Student: The target is a HicB-like antitoxin domain-containing protein, with this sequence: MKTVKFRIYYDGEYWVAEGIDVSIYTQGKSLDELMKNLKEAVELHFEDDLKSGESIKILSFSEIEVSGVV

The starting binder is this nanobody: EVQLVESGGGLVQPGGSLRLSCAASGFTFSNYWLSWVRQAPGKGLEWIGRINNRGYEAYNPSLKSLVTISRDNSKNTLYLQMNSLRAEDTATYYCARLDFIYRRGLGLEIVPAYWGQGTTVTVSS

Folding the sequences together gives this model.
Amino acid sequence: MKTVKFRIYYDGEYWVAEGIDVSIYTQGKSLDELMKNLKEAVELHFEDDLKSGESIKILSFSEIEVSGVV
Amino acid sequence: EVQLVESGGGLVQPGGSLRLSCAASGFTFSNYWLSWVRQAPGKGLEWIGRINNRGYEAYNPSLKSLVTISRDNSKNTLYLQMNSLRAEDTATYYCARLDFIYRRGLGLEIVPAYWGQGTTVTVSS
């Protein structure tokens, strides 16, 4: 089993997933779309690992600002 | 800090062989795809090939019979073996770390994002 780490954040237009220990970048208009795209990007990058029977765990960290409403 | 340092370049006679090395640091080498690219004097960049994190290679078809890419994840090192060298193989050779940029509908783009300083190979009689 291999674990790969991502930072997830909203940039004002897109939700972004950016690899911490792997060089994968993807984005989506919604968080659901982002997670679907991220899974697909990881599958493509680690295709040969998956074919050999190894599983890939995605560990993600998201930063969400909560601020006062005026 | 991400660093890629090429070495092993020099003067070689036509028909000779040379192995270039690329020492990597500052990232988890075994997770990344890597590539070799060259630039002949006065010319643009020419892709040589890539190697994925598991060691599976893809090559520029025009160079496929002349080169072999390999990696040693225990030494964080990428290699380029070149054989039957010709004067037209004179170039600066770079290693690069590849980024995966995935966009649904447009597919996967694999681009060199971090480059070494290069090592120069001169093929001359």
């Amino acid at each position: 089993m291999k674990t790969v780490k991502f930072r997830i954040y909203y940039d004002g237009e897109y939700w972004v997933a950016e690899g911490i220990d792997v060089s994968i970048y993807t984005q989506g208009k919604s968080l659901d779309e982002l997670m679907k795209n991220l899974k697909e990007a990881v599958e493509l990058h680690f295709e040969d690992d998956l074919k050999s029977g190894e599983s890939i765990k995605i560990l993600s960290f998201s930063e969400i600002e909560v601020s006062g409403v005026v | 800090e991400v660093q890629l340092v090429e070495s092993g370049g020099g003067l070689v006679q036509p028909g000779g062989s040379l192995r270039l090395s690329c020492a990597a640091s500052g990232f988890t080498f075994s997770n990344y795809w890597l590539s070799w690219v060259r630039q002949a004097p006065g010319k643009g960049l020419e892709w040589i090939g890539r190697i994925n994190n598991r060691g599976y290679e893809a090559y520029n078809p025009s160079l496929k019979s002349l080169v072999t890419i390999s990696r040693d994840n225990s030494k964080n090192t990428l290699y380029l073996q070149m054989n039957s060298l010709r004067a037209e193989d004179t170039a600066t050779y770079y290693c690069a770390r590849l980024d995966f940029i995935y966009r649904r509908g447009l597919g996967l783009e694999i681009v060199p994002a971090y480059w070494g300083q290069g090592t120069t190979v001169t093929v001359s009689s």

Where do they meet?

Tutor: The nanobody's CDR3 loop pairs backbone to backbone with target S23 and Y25, along a strand, and rests against the helical residues N37, E40, A41, L44 and H45. CDR1 meets the target's D21 to S23 loop and H45, while CDR2 faces acidic D48, D49 and E54. Numbering is sequential along each chain. All the structures and binding effects we discuss are computed predictions, and none is a measurement. Each variant is compared with the reference, the best design so far.

Student: Binder D99 hydrogen-bonds to target S23. What does D99A do?

Tutor: It is predicted to improve binding greatly, and this variant becomes the reference. A99 only grazes S23, so the gain probably comes from removing the aspartate, whose charge may be costly to bury against an acidic target.

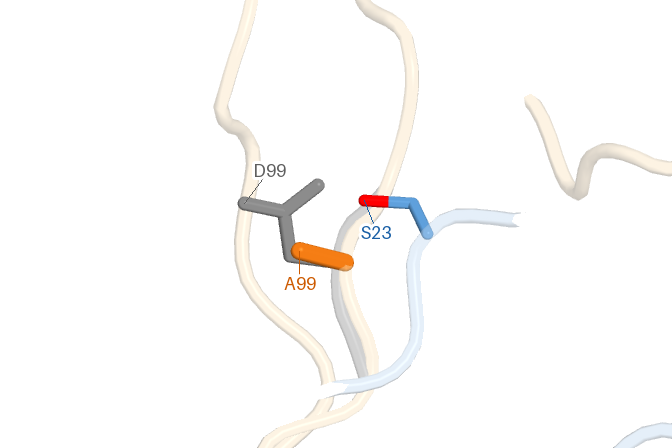
D99A beside target S23, with the old side chain gray, the new one orange and the target blue. Throughout, dashed lines are the polar contacts of just the one model drawn; the text goes by what most predictions agree on, which may be fewer bonds.

Student: Binder N53 lies against target F46 and hydrogen-bonds to D49, while binder R103 brushes target Q27. What about N53L with R103T?

Tutor: That variant is a far poorer predicted binder. L53 rests on target H45 and F46 but cannot bond to D49, and T103 stays marginal at Q27. The missing hydrogen bond is a plausible cause, though this pair alone cannot separate the changes.

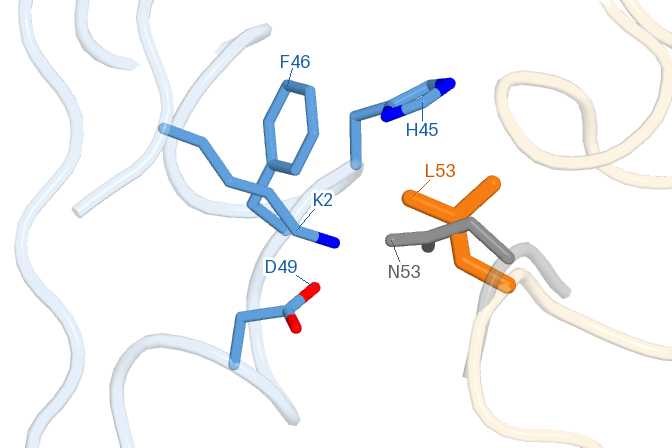
N53L among target K2, H45, F46 and D49.

Student: Binder N52 hydrogen-bonds to target D48. Binder F100 pairs with the target strand and sets its ring against I24, L44 and H45. How do N52R and F100Y fare?

Tutor: The calculation strongly disfavors them and gives no reliable arrangement of the complex. The added hydroxyl may not fit between strand and helix, or arginine may be too long for position 52.

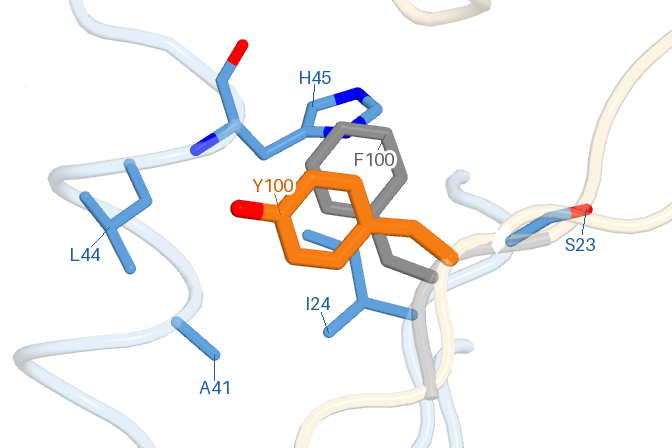
F100Y with target S23, I24, A41, L44 and H45.

Student: And N53L alone, replacing the asparagine that touches target F46 and D49?

Tutor: Predicted binding is sharply reduced, so this change does harm without R103T. Leucine again contacts H45 and F46 and gives up the bond to D49, while binder N31 loses its backbone bond to H45. Nonpolar contact seems a poor substitute for a polar partner to D49.

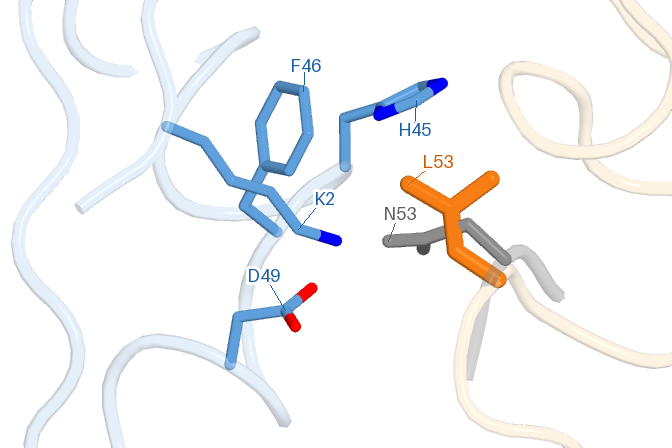
N53L as a single change, with target K2, H45, F46 and D49.

Student: In the reference, binder T28 and A99 lightly touch target D21 and S23 respectively, and binder R104 forms a salt bridge with target E40. What happens with T28L, A99V and R104W?

Tutor: The variant is less likely to bind, by the model. L28 has no lasting contact, V99 leans on S23, and W104 reaches target Y14 and K29, its backbone bonding to Q27. The salt bridge goes, and binder Y102 trades contacts with target T26, A41 and L44 for bonds to Q27 and N37. That rearrangement may cost more than it returns, but no single change can be blamed.

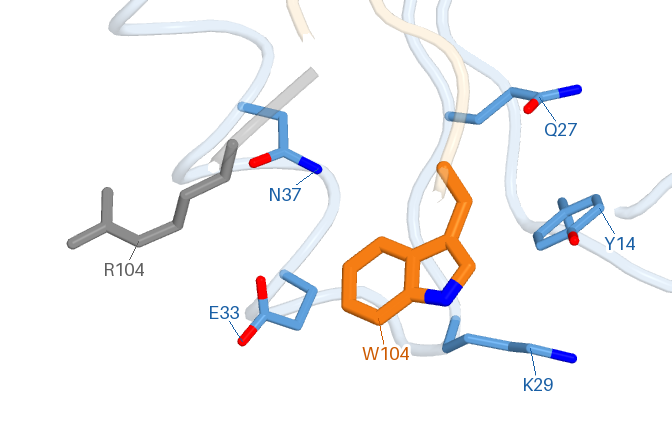
R104W, with the old binder laid onto the new pose, near target Y14, Q27, K29, E33 and N37.

Student: Binder L98 skims target S23, and binder F100 sits against target I24, L44 and H45. What of L98S with F100H?

Tutor: They are predicted to impair binding severely, and the binder's placement becomes uncertain. Histidine may be too polar for the spot phenylalanine fills, and losing leucine may loosen the loop.

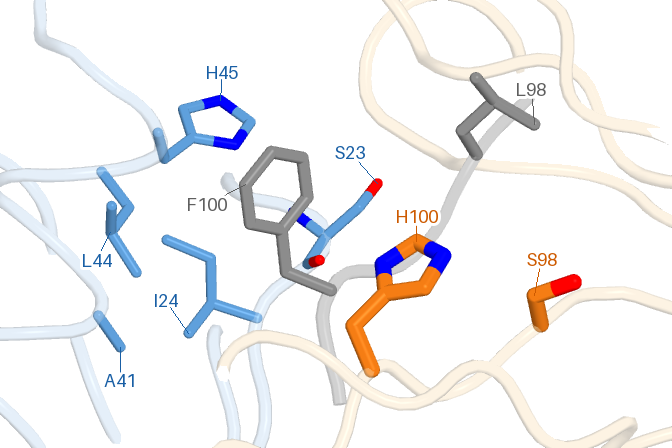
F100H and L98S with target S23, I24, A41, L44 and H45.

Student: Take N52Y, L98Q and L108Q. The asparagine bonds to target D48, and the leucines make faint contact with target S23 and L44.

Tutor: This variant is much less likely to bind, by the model. With no dependable structure, contacts cannot explain it. Crowding at position 52 and lost nonpolar support for CDR3 are both possible.

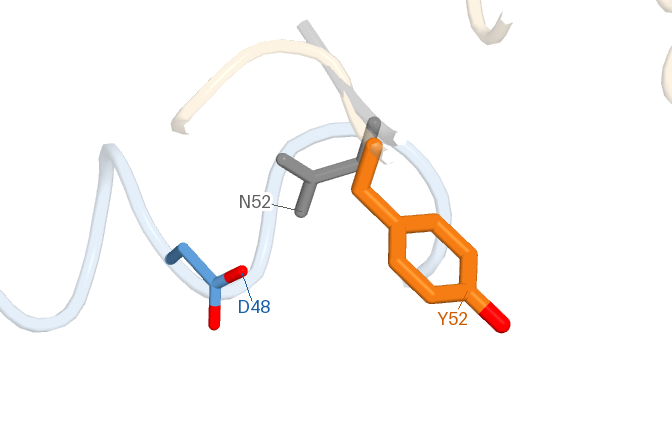
N52Y beside target D48.

Student: Binder R103 only brushes target Q27. Does R103Y matter?

Tutor: Predicted binding is essentially unchanged, so the reference keeps R103. Tyrosine lies more fully against Q27, but that extra contact appears to be worth little.

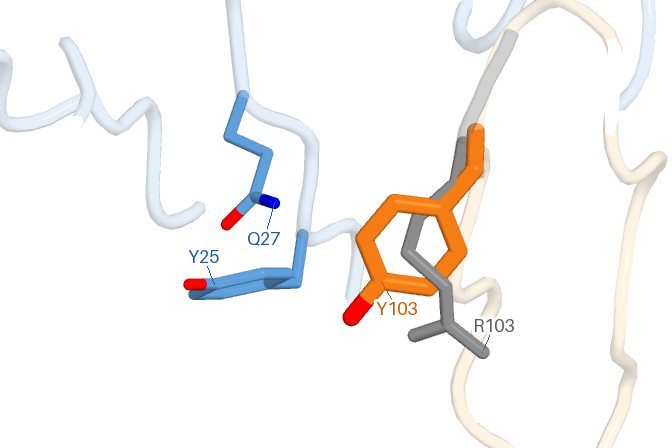
R103Y with target Y25 and Q27.

Student: Binder I101 has a light contact with target Y25. What does I101V do?

Tutor: It makes a poorer predicted binder. Valine touches Y25 just as lightly, so the local contacts do not explain the drop. Hydrogen bonds shift elsewhere, including loss of the one from binder Y102's backbone to target T26, so isoleucine's extra carbon may help seat the loop.

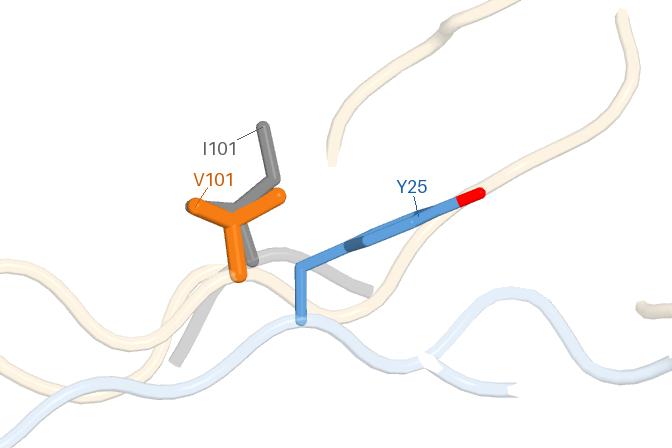
I101V beside target Y25.

Student: What about T28I, Y32E and R104P? Binder T28 grazes target D21, binder Y32 covers target D21 to S23 and bonds to V22's backbone, and binder R104 pairs with target E40.

Tutor: The calculation favors this variant, and all three changes join D99A in the reference. E32 hydrogen-bonds to both the backbone and side chain of S23, and binder R97 gains a bond to S23 too. P104 rests on target Y14 and Q27, I28 stays peripheral, and binder Y102 shifts to bond with target N37. Better polar pairing at S23 or a loop stiffened by proline could be responsible, but neither is isolated.

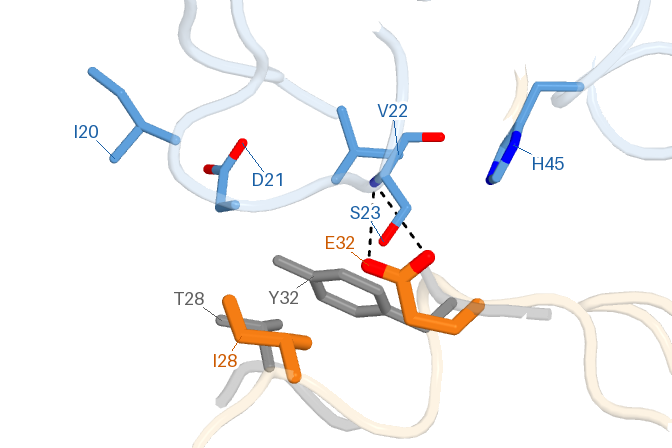
Y32E and T28I with target I20, D21, V22, S23 and H45.

Student: Binder R54 lies along target D48 and D49 and forms salt bridges with D49 and E54. How does R54S fare?

Tutor: It is about as likely to bind, by the model, and R54 stays. Serine gives up the salt bridges but hydrogen-bonds to D49. Those charge pairs may add little because water competes for them.

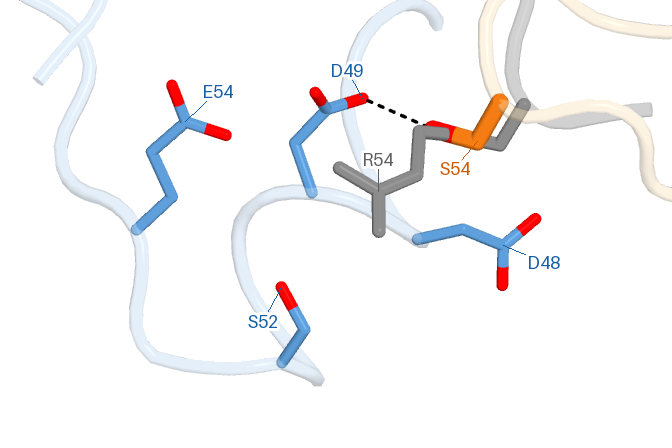
R54S with target D48, D49, S52 and E54.

Student: Binder E32 bonds to target S23, binder A99 now touches target Y25, and binder P104 meets target Y14 and Q27. What follows from E32Y, A99D and P104R?

Tutor: Predicted binding is greatly reduced. This is the starting sequence apart from I28. Y32 and D99 resume their original contacts, R104 only skims target E33 and N37, and binder R97 loses its bond to S23. Given the effect of D99A alone, the returning aspartate probably accounts for some of the loss.

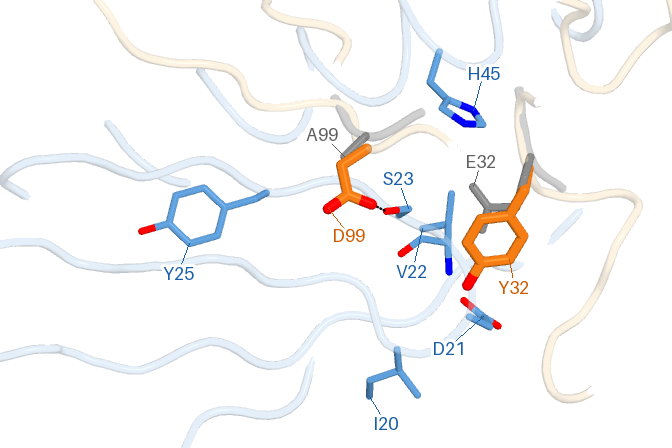
E32Y and A99D with target I20, D21, V22, S23, Y25 and H45.

Student: Binder N53 hydrogen-bonds to target D49. What if the change is N53K?

Tutor: It is strongly disfavored by the calculation, which yields no trustworthy pose. A positive charge near D49 looks attractive, but lysine is long and target K2 is also nearby. Together with N53L, this suggests the position needs asparagine's compact hydrogen-bonding geometry.

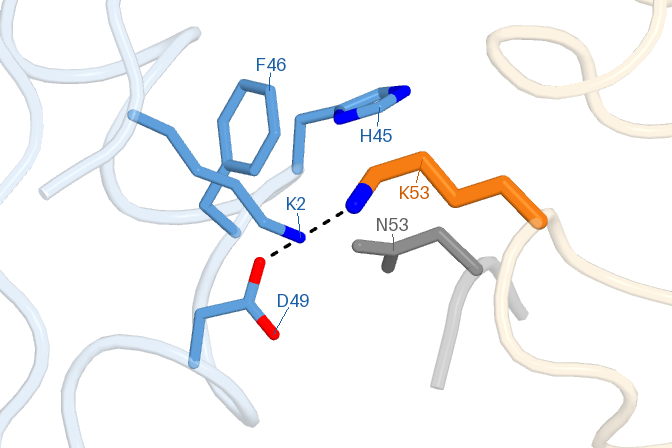
N53K among target K2, H45, F46 and D49.

Student: And R54Q with R103K? The first arginine pairs with target D49 and E54, and the second just reaches target Q27.

Tutor: The calculation has no real preference, so the reference stands. Q54 still lies along target D48 and D49 and hydrogen-bonds to D49, while K103 remains marginal. As with serine, a neutral polar residue seems sufficient at position 54.

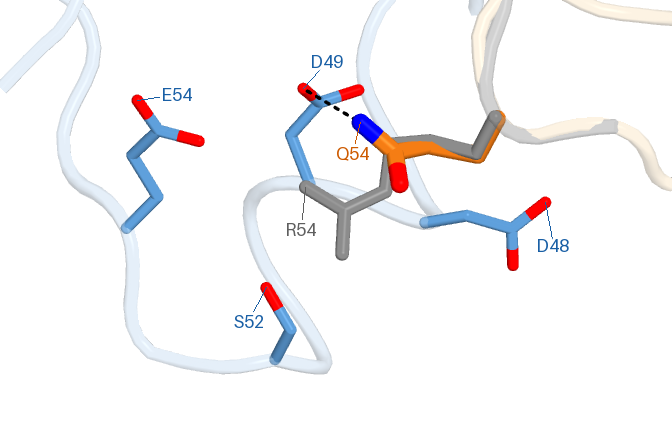
R54Q with target D48, D49, S52 and E54.

Student: Binder N31 hydrogen-bonds with target D21 and H45, and binder N53 and R54 both engage target D49. What do N31E, N53F and R54N give?

Tutor: A much poorer predicted binder, with no well-defined complex to inspect. N53F is a reasonable suspect, since other replacements there are disfavored and position 54 tolerates polar ones. However, N31E also puts a negative charge near D21.

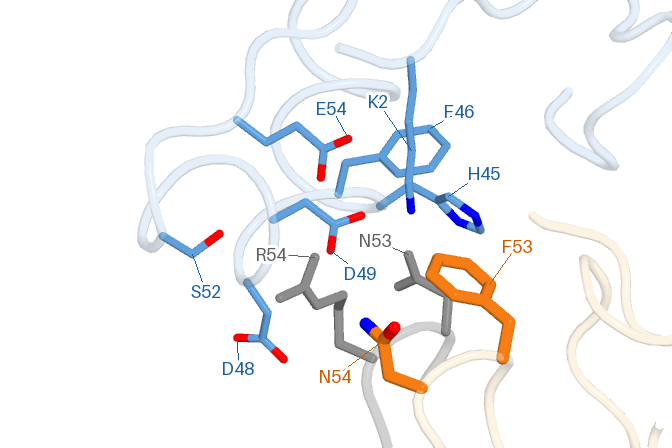
N53F and R54N with target K2, H45, F46, D48, D49, S52 and E54.

Student: Binder A99 rests against target Y25. What about A99V on its own?

Tutor: Predicted binding stays about level, and alanine is kept. Valine contacts target S23 instead. Either small nonpolar residue seems acceptable, which fits the idea that aspartate's charge is the difficulty here.

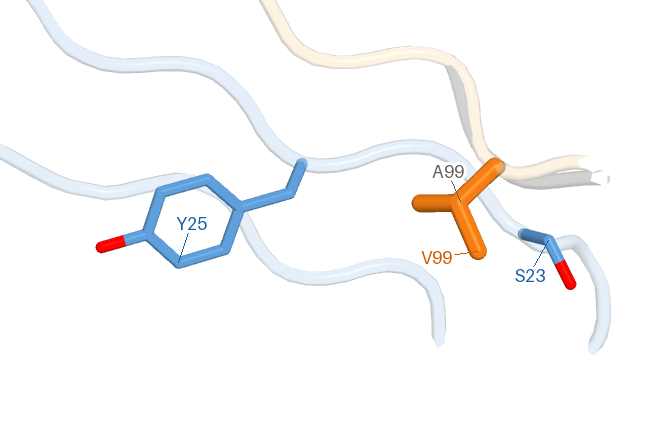
A99V with target S23 and Y25.

Student: Binder L108 sits on target A41 and L44, while binder A113 has no persistent target contact. How do L108I and A113G fare?

Tutor: Together they are predicted to improve binding, and the variant becomes the reference. I108 keeps A41 and L44 and also reaches target E40, while G113 still has no regular contact. Isoleucine's branching may fit the helix better, although glycine could contribute by altering the loop's base.

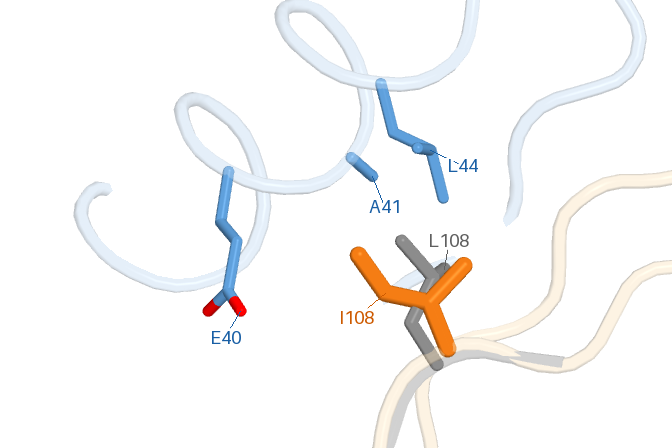
L108I against target E40, A41 and L44.

Student: Which design comes out best overall?

Tutor: That one, carrying T28I, Y32E, D99A, R104P, L108I and A113G. It is a far better predicted binder than the start, and its interface is modelled with confidence. Its sequence is: EVQLVESGGGLVQPGGSLRLSCAASGFIFSNEWLSWVRQAPGKGLEWIGRINNRGYEAYNPSLKSLVTISRDNSKNTLYLQMNSLRAEDTATYYCARLAFIYRPGLGIEIVPGYWGQGTTVTVSS

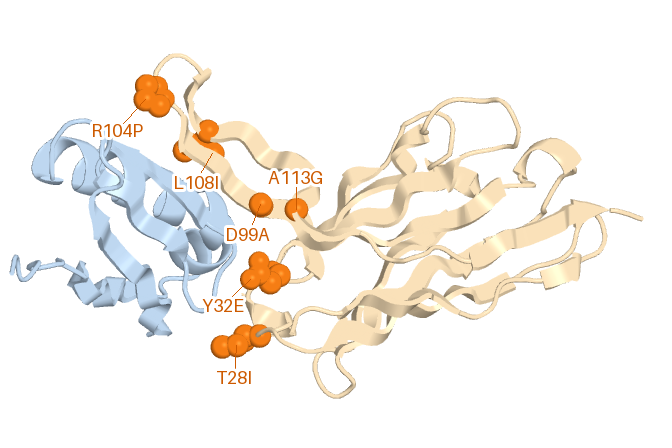
The final complex, with the target pale blue, the binder pale orange and side chains that differ from the start as orange spheres.

Student: So what does this target want from a binder?

Tutor: The predictions favor a CDR3 that pairs with the target strand through the backbones of F100 and Y102, with F100's ring against target I24, L44 and H45. Around that core they prefer a small nonpolar residue at binder position 99 and isoleucine over valine at 101. Binder E32 bonding to target S23, P104 beside target Q27 and I108 on the target helix are also favored, though each only as part of a combination.

Binder N31 and W33 hold target H45, while in CDR2 the short amides N52 and N53 bond to target D48 and D49, with the clearest evidence for N53. Binder position 54 accepts serine or glutamine, and 103 accepts tyrosine or lysine, without predicted gain.

The calculations argue against aspartate at 99 and against leucine or lysine at 53. More tentatively, since those changes come in groups, they disfavor more polar rings at 100, bulky residues at 52 and polar replacements at 98 and 108. Although the site is acidic, well-placed hydrogen bonds and a close nonpolar fit appear to matter more for predicted binding than added positive charge.